Scientist: The target is an acetyltransferase (GNAT) domain-containing protein from an unclassified Curtobacterium.
Target sequence: MDLAEPTDRTLFVEFLTTNRFPFHVSASPTRGAIEKRIDDGAFASPEHAVFRVDVDGALTGIVVLDDLDDDAPMIDIRLAEPSRGNGIGTVLVGALADHVFAAFPDITRIEAQTRDDNVAMRKALARNSWVQEAHYRRTWPVDGGAPRDSVAYGILREDHLSGTTTPFLTDVPRRA
Starting binder, the first reference: MKKINEIDIFKDEDGNYQYLLKIDDDYYIVPSNDFSDPEEITEDEYYKYKKELKEKYPNQIYIRLKGVI

Folding the sequences together gives this model.
């Protein structure tokens, strides 16, 4: 999508305001809030990219890539409510990682964060060999409740290409 | 600088994914296990393959990603 084009902007705003995203910070974003974020450059190229997701010819999702000018861009996936829980997220995670690594040869890793109870997204990431790299306690604000935990996942270029998992240190090393 | 990227994803009867990639006026097929080396094809071949895949797998899920990067 090109949010400078009025048709794409309208589709983007309508998709985000007519769907509910229970695991995002703003589960029911307002038109004014979304339009302000667009105008403030939150989706502006070249640091950001927005993809529309069509499933069987229907607009079904939005993908946002952030920090494309960094060495570790972040993926955010939003699907319409009827299209959740059927494996589309798993396909999208795999295809996006393939595309980002091919399009940006200097990018060595990709990141995603989600609420700890977003089991479907966590499974989609794990099925694509993404590794949980962090668990943040009470960092995710929610309306009408205590803050939730969030988890951060990453995929390394070499692990994506080979289907491996590069290990990392899980505790403070002892003196040799 | 900015390029329109289209990724078409077709699941075949064997559960494998068939990928088509379009970057502006450049057209490719991409095997599901070899995204690092896409095979360039002509525009006519691209639209022919896309039509054939839609007709061959009418009951399988079809996903399209379209964005500008």
């Amino acid at each position: 999508m090109d949010l400078a084009e009025p048709t794409d902007r309208t589709l983007f705003v309508e998709f985000l305001t007519t769907n509910r995203f229970p695991f995002h910070v703003s589960a029911s974003p307002t038109r004014g809030a979304i339009e302000k974020r667009i105008d403030d450059g939150a989706f502006a190229s070249p640091e950001h990219a927005v993809f529309r997701v069509d499933v069987d010819g229907a607009l079904t999702g939005i993908v946002v890539l952030d920090d494309l000018d960094d060495d570790a861009p972040m993926i955010d996936i939003r699907l319409a409510e009827p299209s959740r829980g059927n494996g589309i997220g798993t396909v999208l995670v795999g295809a996006l990682a393939d595309h980002v690594f091919a399009a940006f040869p200097d990018i060595t890793r990709i990141e995603a964060q989600t609420r700890d109870d977003n089991v479907a997204m966590r499974k989609a990431l794990a099925r694509n060999s993404w590794v949980q790299e962090a668990h943040y306690r009470r960092t995710w604000p929610v309306d009408g409740g205590a803050p939730r935990d969030s988890v951060a996942y990453g995929i390394l270029r070499e692990d994506h290409l080979s289907g491996t998992t590069t290990p990392f240190l899980t505790d403070v090393p002892r003196r040799a | 600088m900015k390029k329109i990227n289209e990724i078409d994803i077709f699941k075949d009867e064997d559960g494998n994914y068939q990928y088509l990639l379009k970057i502006d006026d450049d057209y490719y097929i991409v095997p599901s296990n070899d995204f690092s080396d896409p095979e360039e094809i002509t525009e006519d071949e691209y639209y022919k393959y896309k039509k054939e895949l839609k007709e061959k797998y009418p009951n399988q899920i079809y996903i399209r990603l379209k964005g500008v990067i």
All structures and outcomes here are computed, not measured; each binding change reflects how a structure prediction model scores that variant's interface. Take the mutant Y17->R/I69->Q, with Y17 on the binder's strand 2 and I69 at the end of strand 4. What happens?

Colleague: It is predicted to be tolerated, with no clear change, so the reference stays. Y17 rests against the target's V91, while R17 reaches G94 and forms a salt bridge with D98. I69 covers the target's A49, F51 and F104; Q69 keeps only F104. The new charge pair may offset the lost oily contact.

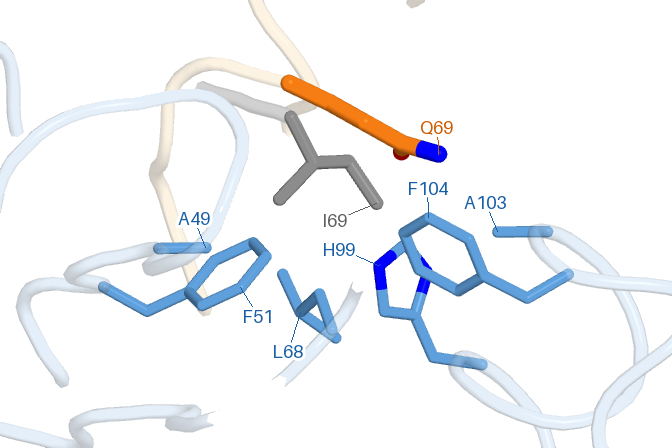
Close-up of I69->Q, old side chain gray and new one orange, with the target's A49, F51, H99 and F104 among the residues in blue. In every panel, a dashed line is a polar contact in that particular model; the text counts only contacts that most of the models share.

Scientist: Next is N33->S/Y62->F, both in binder loops. Does this mutant gain anything?

Colleague: No, it is predicted to be tolerated, about level with the reference, which stays. N33 has no steady target contact, and S33 only grazes D98. Y62 holds the target's D56 through backbone hydrogen bonds; F62 merely skims D54, V55 and D56. The tyrosine's hydroxyl makes no target contact to begin with, which may be why removing it costs little.

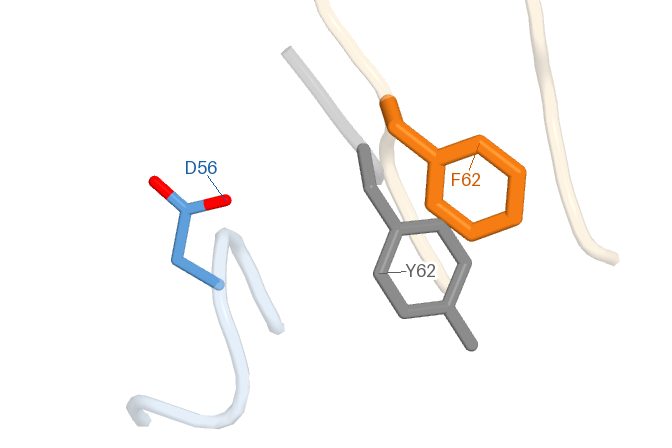
Close-up of Y62->F beside the target's D56.

Scientist: What about I63->V/G67->S, both on strand 4?

Colleague: This mutant is predicted to be strongly damaging and is dropped. In the reference, I63 sits against the target's I88 and V91, and G67 lightly meets M1, V50 and F51. For the mutant, the model finds no dependable placement, so there are no new contacts to read. Valine may fill the oily spot less well because it is smaller, but serine also adds bulk at 67, and the pair cannot be separated.

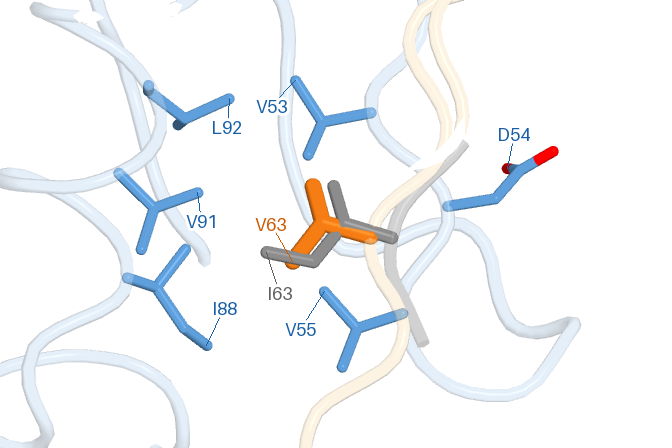
Close-up of I63->V, with the target's I88 and V91 among the residues drawn.

Scientist: And I9->Q/K66->D, on strands 1 and 4?

Colleague: Affinity is expected to be greatly reduced, so the reference stays. I9 leans on the target's V91. K66 pairs backbone to backbone with M1 and R52, and its side chain lies along R52. Again the model gives no trustworthy pose for the mutant. Glutamine is polar where V91 offers an oily surface, a possible reason, though the aspartate may matter as much.

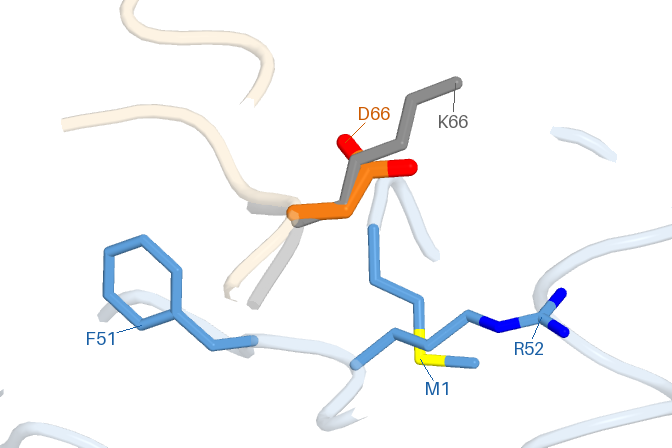
Close-up of K66->D near the target's M1, F51 and R52.

Scientist: Now Y17->R returns, this time as Y17->R/N33->S.

Colleague: This mutant is predicted to be advantageous and becomes the new reference. R17 trades V91 for G94 and a salt bridge with the target's D98, while S33 grazes D98. Nearby, F35 gains A102 and I69 gains H99, though N5 loses its hydrogen bond to H99. A positive arginine plausibly suits acidic D98, but neither replacement can claim the gain alone.

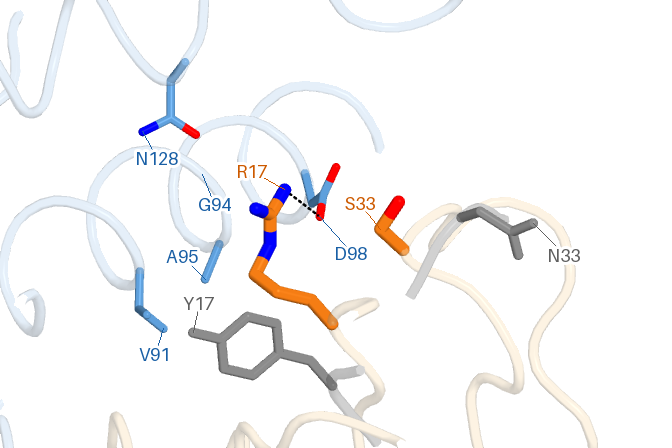
Close-up of Y17->R/N33->S, with the target's V91, G94 and D98 among the residues drawn.

Scientist: From that reference, K66->W/I69->S changes two strand 4 positions. How does it fare?

Colleague: It is predicted to be strongly damaging, and the reference stands. W66 keeps its backbone pairing with R52 and still lies against it, but loses the pairing with M1. I69 covers the target's F51, H99 and F104, whereas S69 has no steady contact. Serine is probably too small and polar to replace that oily cover, though the tryptophan may share the blame.

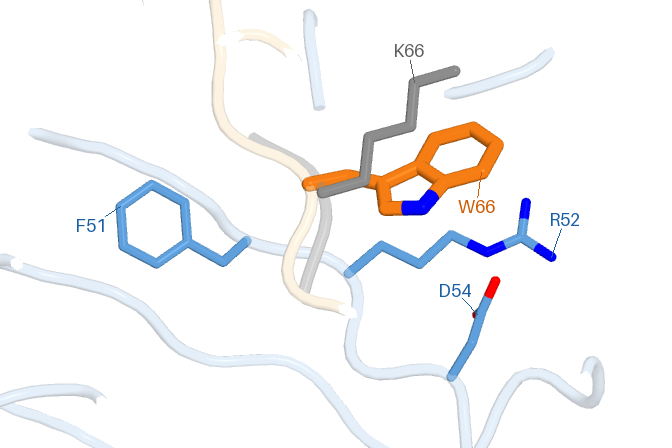
Close-up of K66->W near the target's F51, R52 and D54.

Scientist: S33->G/Y62->F goes back to the two loops. Any effect?

Colleague: Little: the mutant is predicted to be tolerated, and the reference is kept. G33 grazes the target's D98 just as S33 does. F62 retains both backbone hydrogen bonds with D56. Since those bonds don't use the side chain, losing the hydroxyl may matter little.

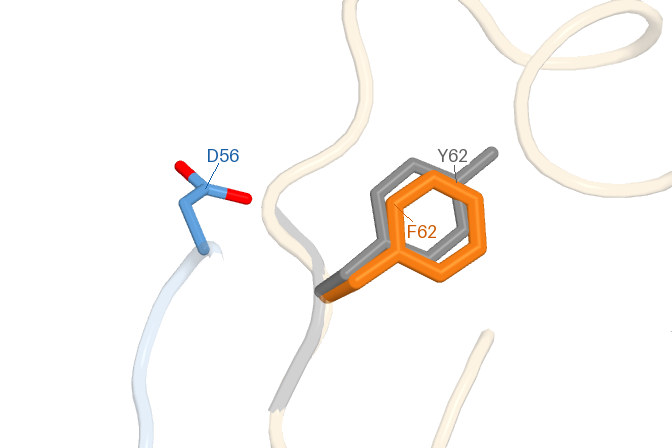
Close-up of Y62->F beside the target's D56 in the S33->G/Y62->F mutant.

Scientist: Consider D8->S/R17->Y, on strands 1 and 2.

Colleague: Predicted affinity falls sharply, so this one is not carried forward. Y17 returns to the target's V91, giving up G94 and the salt bridge with D98. F35 also loses D98 and A102, and I69 loses H99. Residue 8 has no steady target contact before or after. The contacts don't fully explain so large a drop.

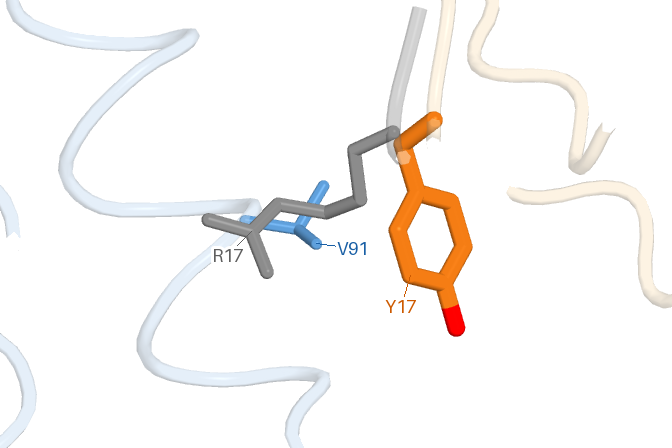
Close-up of R17->Y near the target's V91, with the old binder laid onto the new pose.

Scientist: Then R17->Y/Y62->P tests the same tyrosine with a different partner.

Colleague: This mutant is predicted to be tolerated, roughly equal to the reference, which remains. Y17 again swaps G94 and D98 for V91. P62 keeps a backbone pairing with the target's D56 and rests against it, while L65 loses F51. So losing R17 need not be costly by itself, and the previous drop may owe more to D8->S or to the combination.

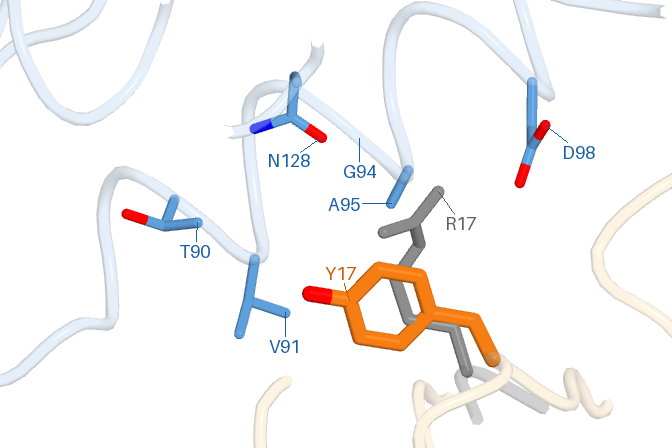
Close-up of R17->Y, with the target's V91, G94 and D98 among the residues drawn.

Scientist: What does I61->P/Y62->F do in that loop?

Colleague: It is expected to enhance affinity, and it becomes the new reference. I61 grazes the target's V55 and D56; P61 does the same and also brushes I88. F62 keeps its backbone bonds to D56, and R17 gains A95. These contact changes are small and explain little. Proline's stiffness may help the loop, but no mutant tests it alone.

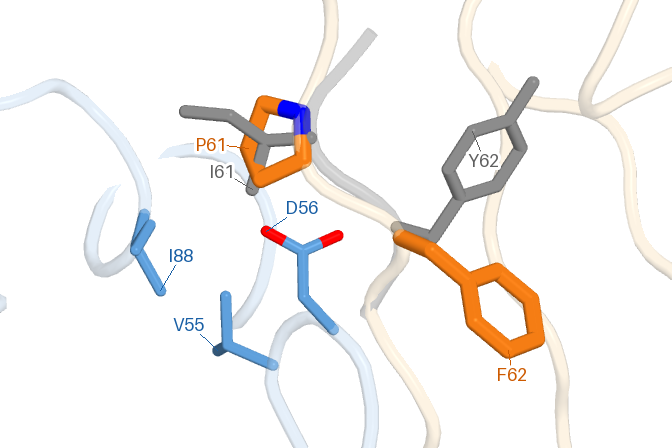
Close-up of I61->P/Y62->F near the target's V55, D56 and I88.

Scientist: Now R64->I/I69->Q, both on strand 4.

Colleague: The mutant is predicted to be damaging, so the reference holds. I64 keeps the backbone pairing with the target's D54. Q69, however, has no steady contact where I69 covers F51, H99 and F104. K66 gains a salt bridge with D54 but loses its backbone pairing with M1. The polar glutamine probably suits the oily patch poorly, though R64->I may contribute.

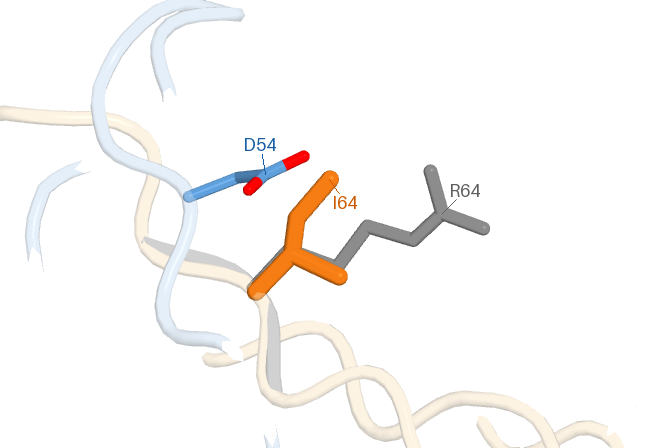
Close-up of R64->I beside the target's D54.

Scientist: How about I63->L/R64->H?

Colleague: That pair is predicted to be tolerated, with no clear shift, and the reference is unchanged. L63 keeps the target's I88 and V91 and adds V55. H64 preserves the backbone pairing with D54, while L65 loses F51. Leucine is as large and oily as isoleucine, which may be why it fits.

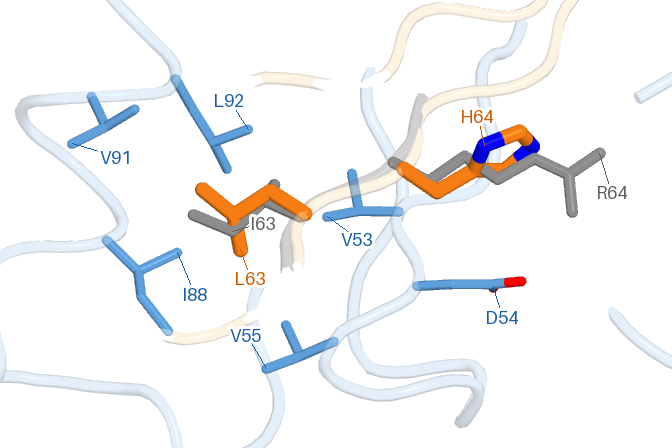
Close-up of I63->L/R64->H, with the target's D54, I88 and V91 among the residues drawn.

Scientist: K51->E/R64->I pairs a helix position with strand 4. What is predicted?

Colleague: Reduced affinity, by a plain margin, so it is set aside. Residue 51 has no steady target contact in either version, and I64 still pairs with D54 through its backbone. The listed contacts therefore show no cause. Both replacements remove positive charge, which could weaken attraction to a target surface that includes acidic D54.

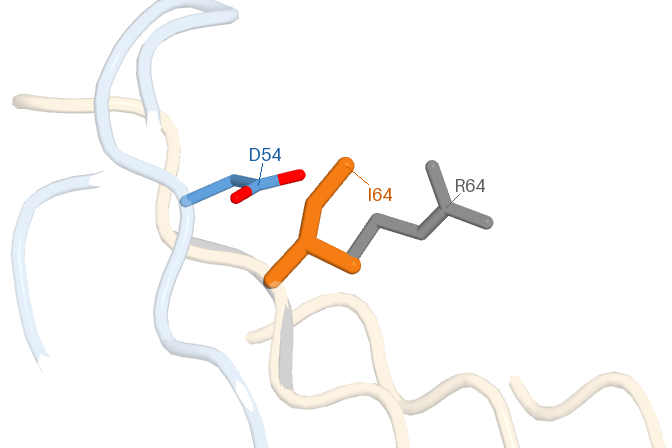
Close-up of R64->I beside the target's D54 in the K51->E/R64->I mutant.

Scientist: And K11->L/Q18->I, on strands 1 and 2?

Colleague: This one is predicted to be tolerated, so the reference remains. K11 only skims the target's V91, while L11 sits firmly against it. Residue 18 has no steady contact either way. P61 gains I88, but L65 loses F51 and I69 loses H99. The extra oily contact may simply be balanced by those losses.

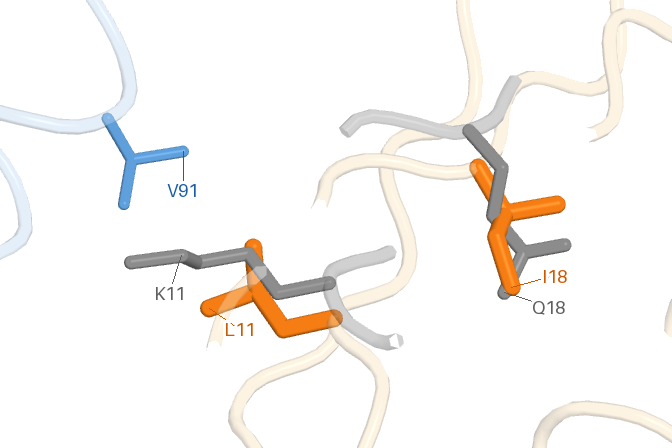
Close-up of K11->L/Q18->I near the target's V91.

Scientist: Next, Y19->E/F35->S, on strand 2 and in a loop.

Colleague: It is predicted to be damaging, and the reference is retained. Y19 rests against the target's A95 and D98 and hydrogen-bonds to D98. E19 keeps A95 but puts a second negative charge near D98, a likely source of repulsion. S35 also gives up D98, H99 and A102, grazing only L161, so the loss can't be pinned on one replacement.

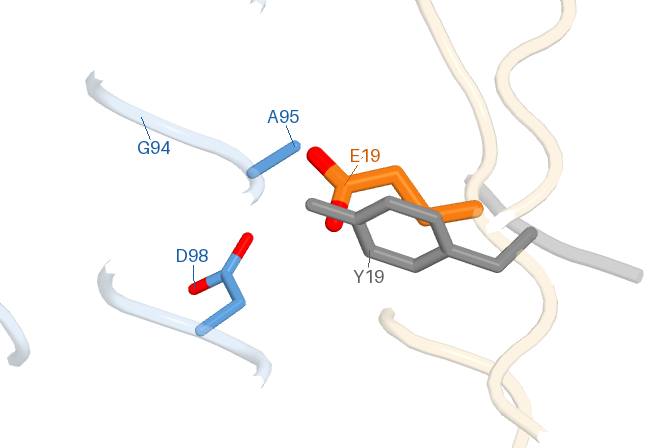
Close-up of Y19->E near the target's G94, A95 and D98.

Scientist: What about Y19->I/I69->E?

Colleague: A large loss of affinity is predicted, so the reference stays. I19 only skims A95 and D98 and lacks the hydrogen bond to D98. E69 gains a hydrogen bond to the target's H99 and keeps F104, but loses F51. A charged glutamate probably suits this largely oily patch poorly, though the change at 19 may be just as important.

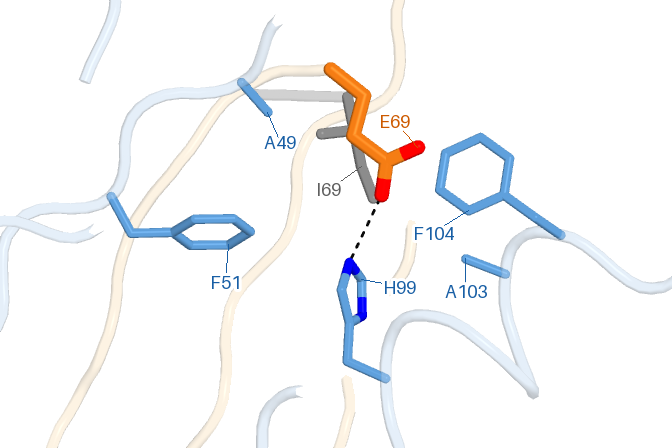
Close-up of I69->E, with the target's F51, H99 and F104 among the residues drawn.

Scientist: So which design ends up on top?

Colleague: The Y17->R/N33->S/I61->P/Y62->F design, predicted to bind far better than the starting one.
Final sequence: MKKINEIDIFKDEDGNRQYLLKIDDDYYIVPSSDFSDPEEITEDEYYKYKKELKEKYPNQPFIRLKGVI

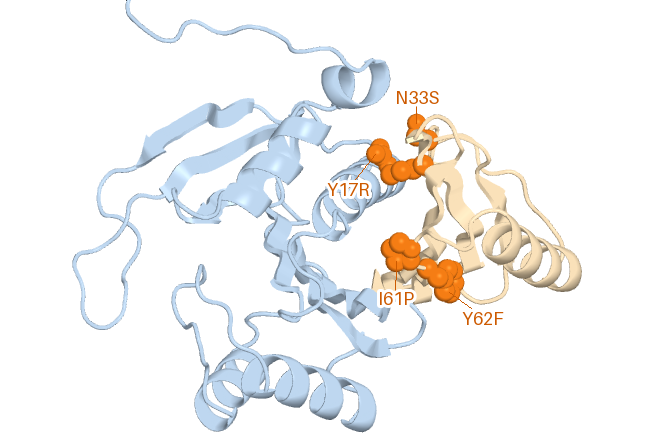
The whole final complex, target pale blue and binder pale orange, with the side chains that differ from the start as orange spheres.

Scientist: What does this target want from a binder?

Colleague: The predictions favor an oily strand 4 edge. Position 63 needs a large oily side chain against I88 and V91: leucine is tolerated, while valine appears only in a failed pair. Position 69 favors isoleucine over F51, H99 and F104; serine, glutamate and, in one of two pairs, glutamine accompany losses. Position 65 keeps its leucine throughout, against F51, V53 and L92.

Around D98, the predictions favor tyrosine at 19, and arginine at 17 is a good option, though tyrosine there is tolerated in one pair. Avoid adding negative charge nearby. Phenylalanine at 35 and isoleucine at 9 look worth keeping, but each is tested only once, alongside another change.

Keep the backbone pairings of 62, 64 and 66 with D56, D54 and R52. Phenylalanine serves well at 62. At 64, arginine or histidine looks safer than isoleucine, and at 66 lysine is the safe choice, since aspartate and tryptophan appear only in failing pairs. Finally, a position without contacts isn't automatically free to change: D8->S and K51->E both sit in mutants predicted to lose affinity.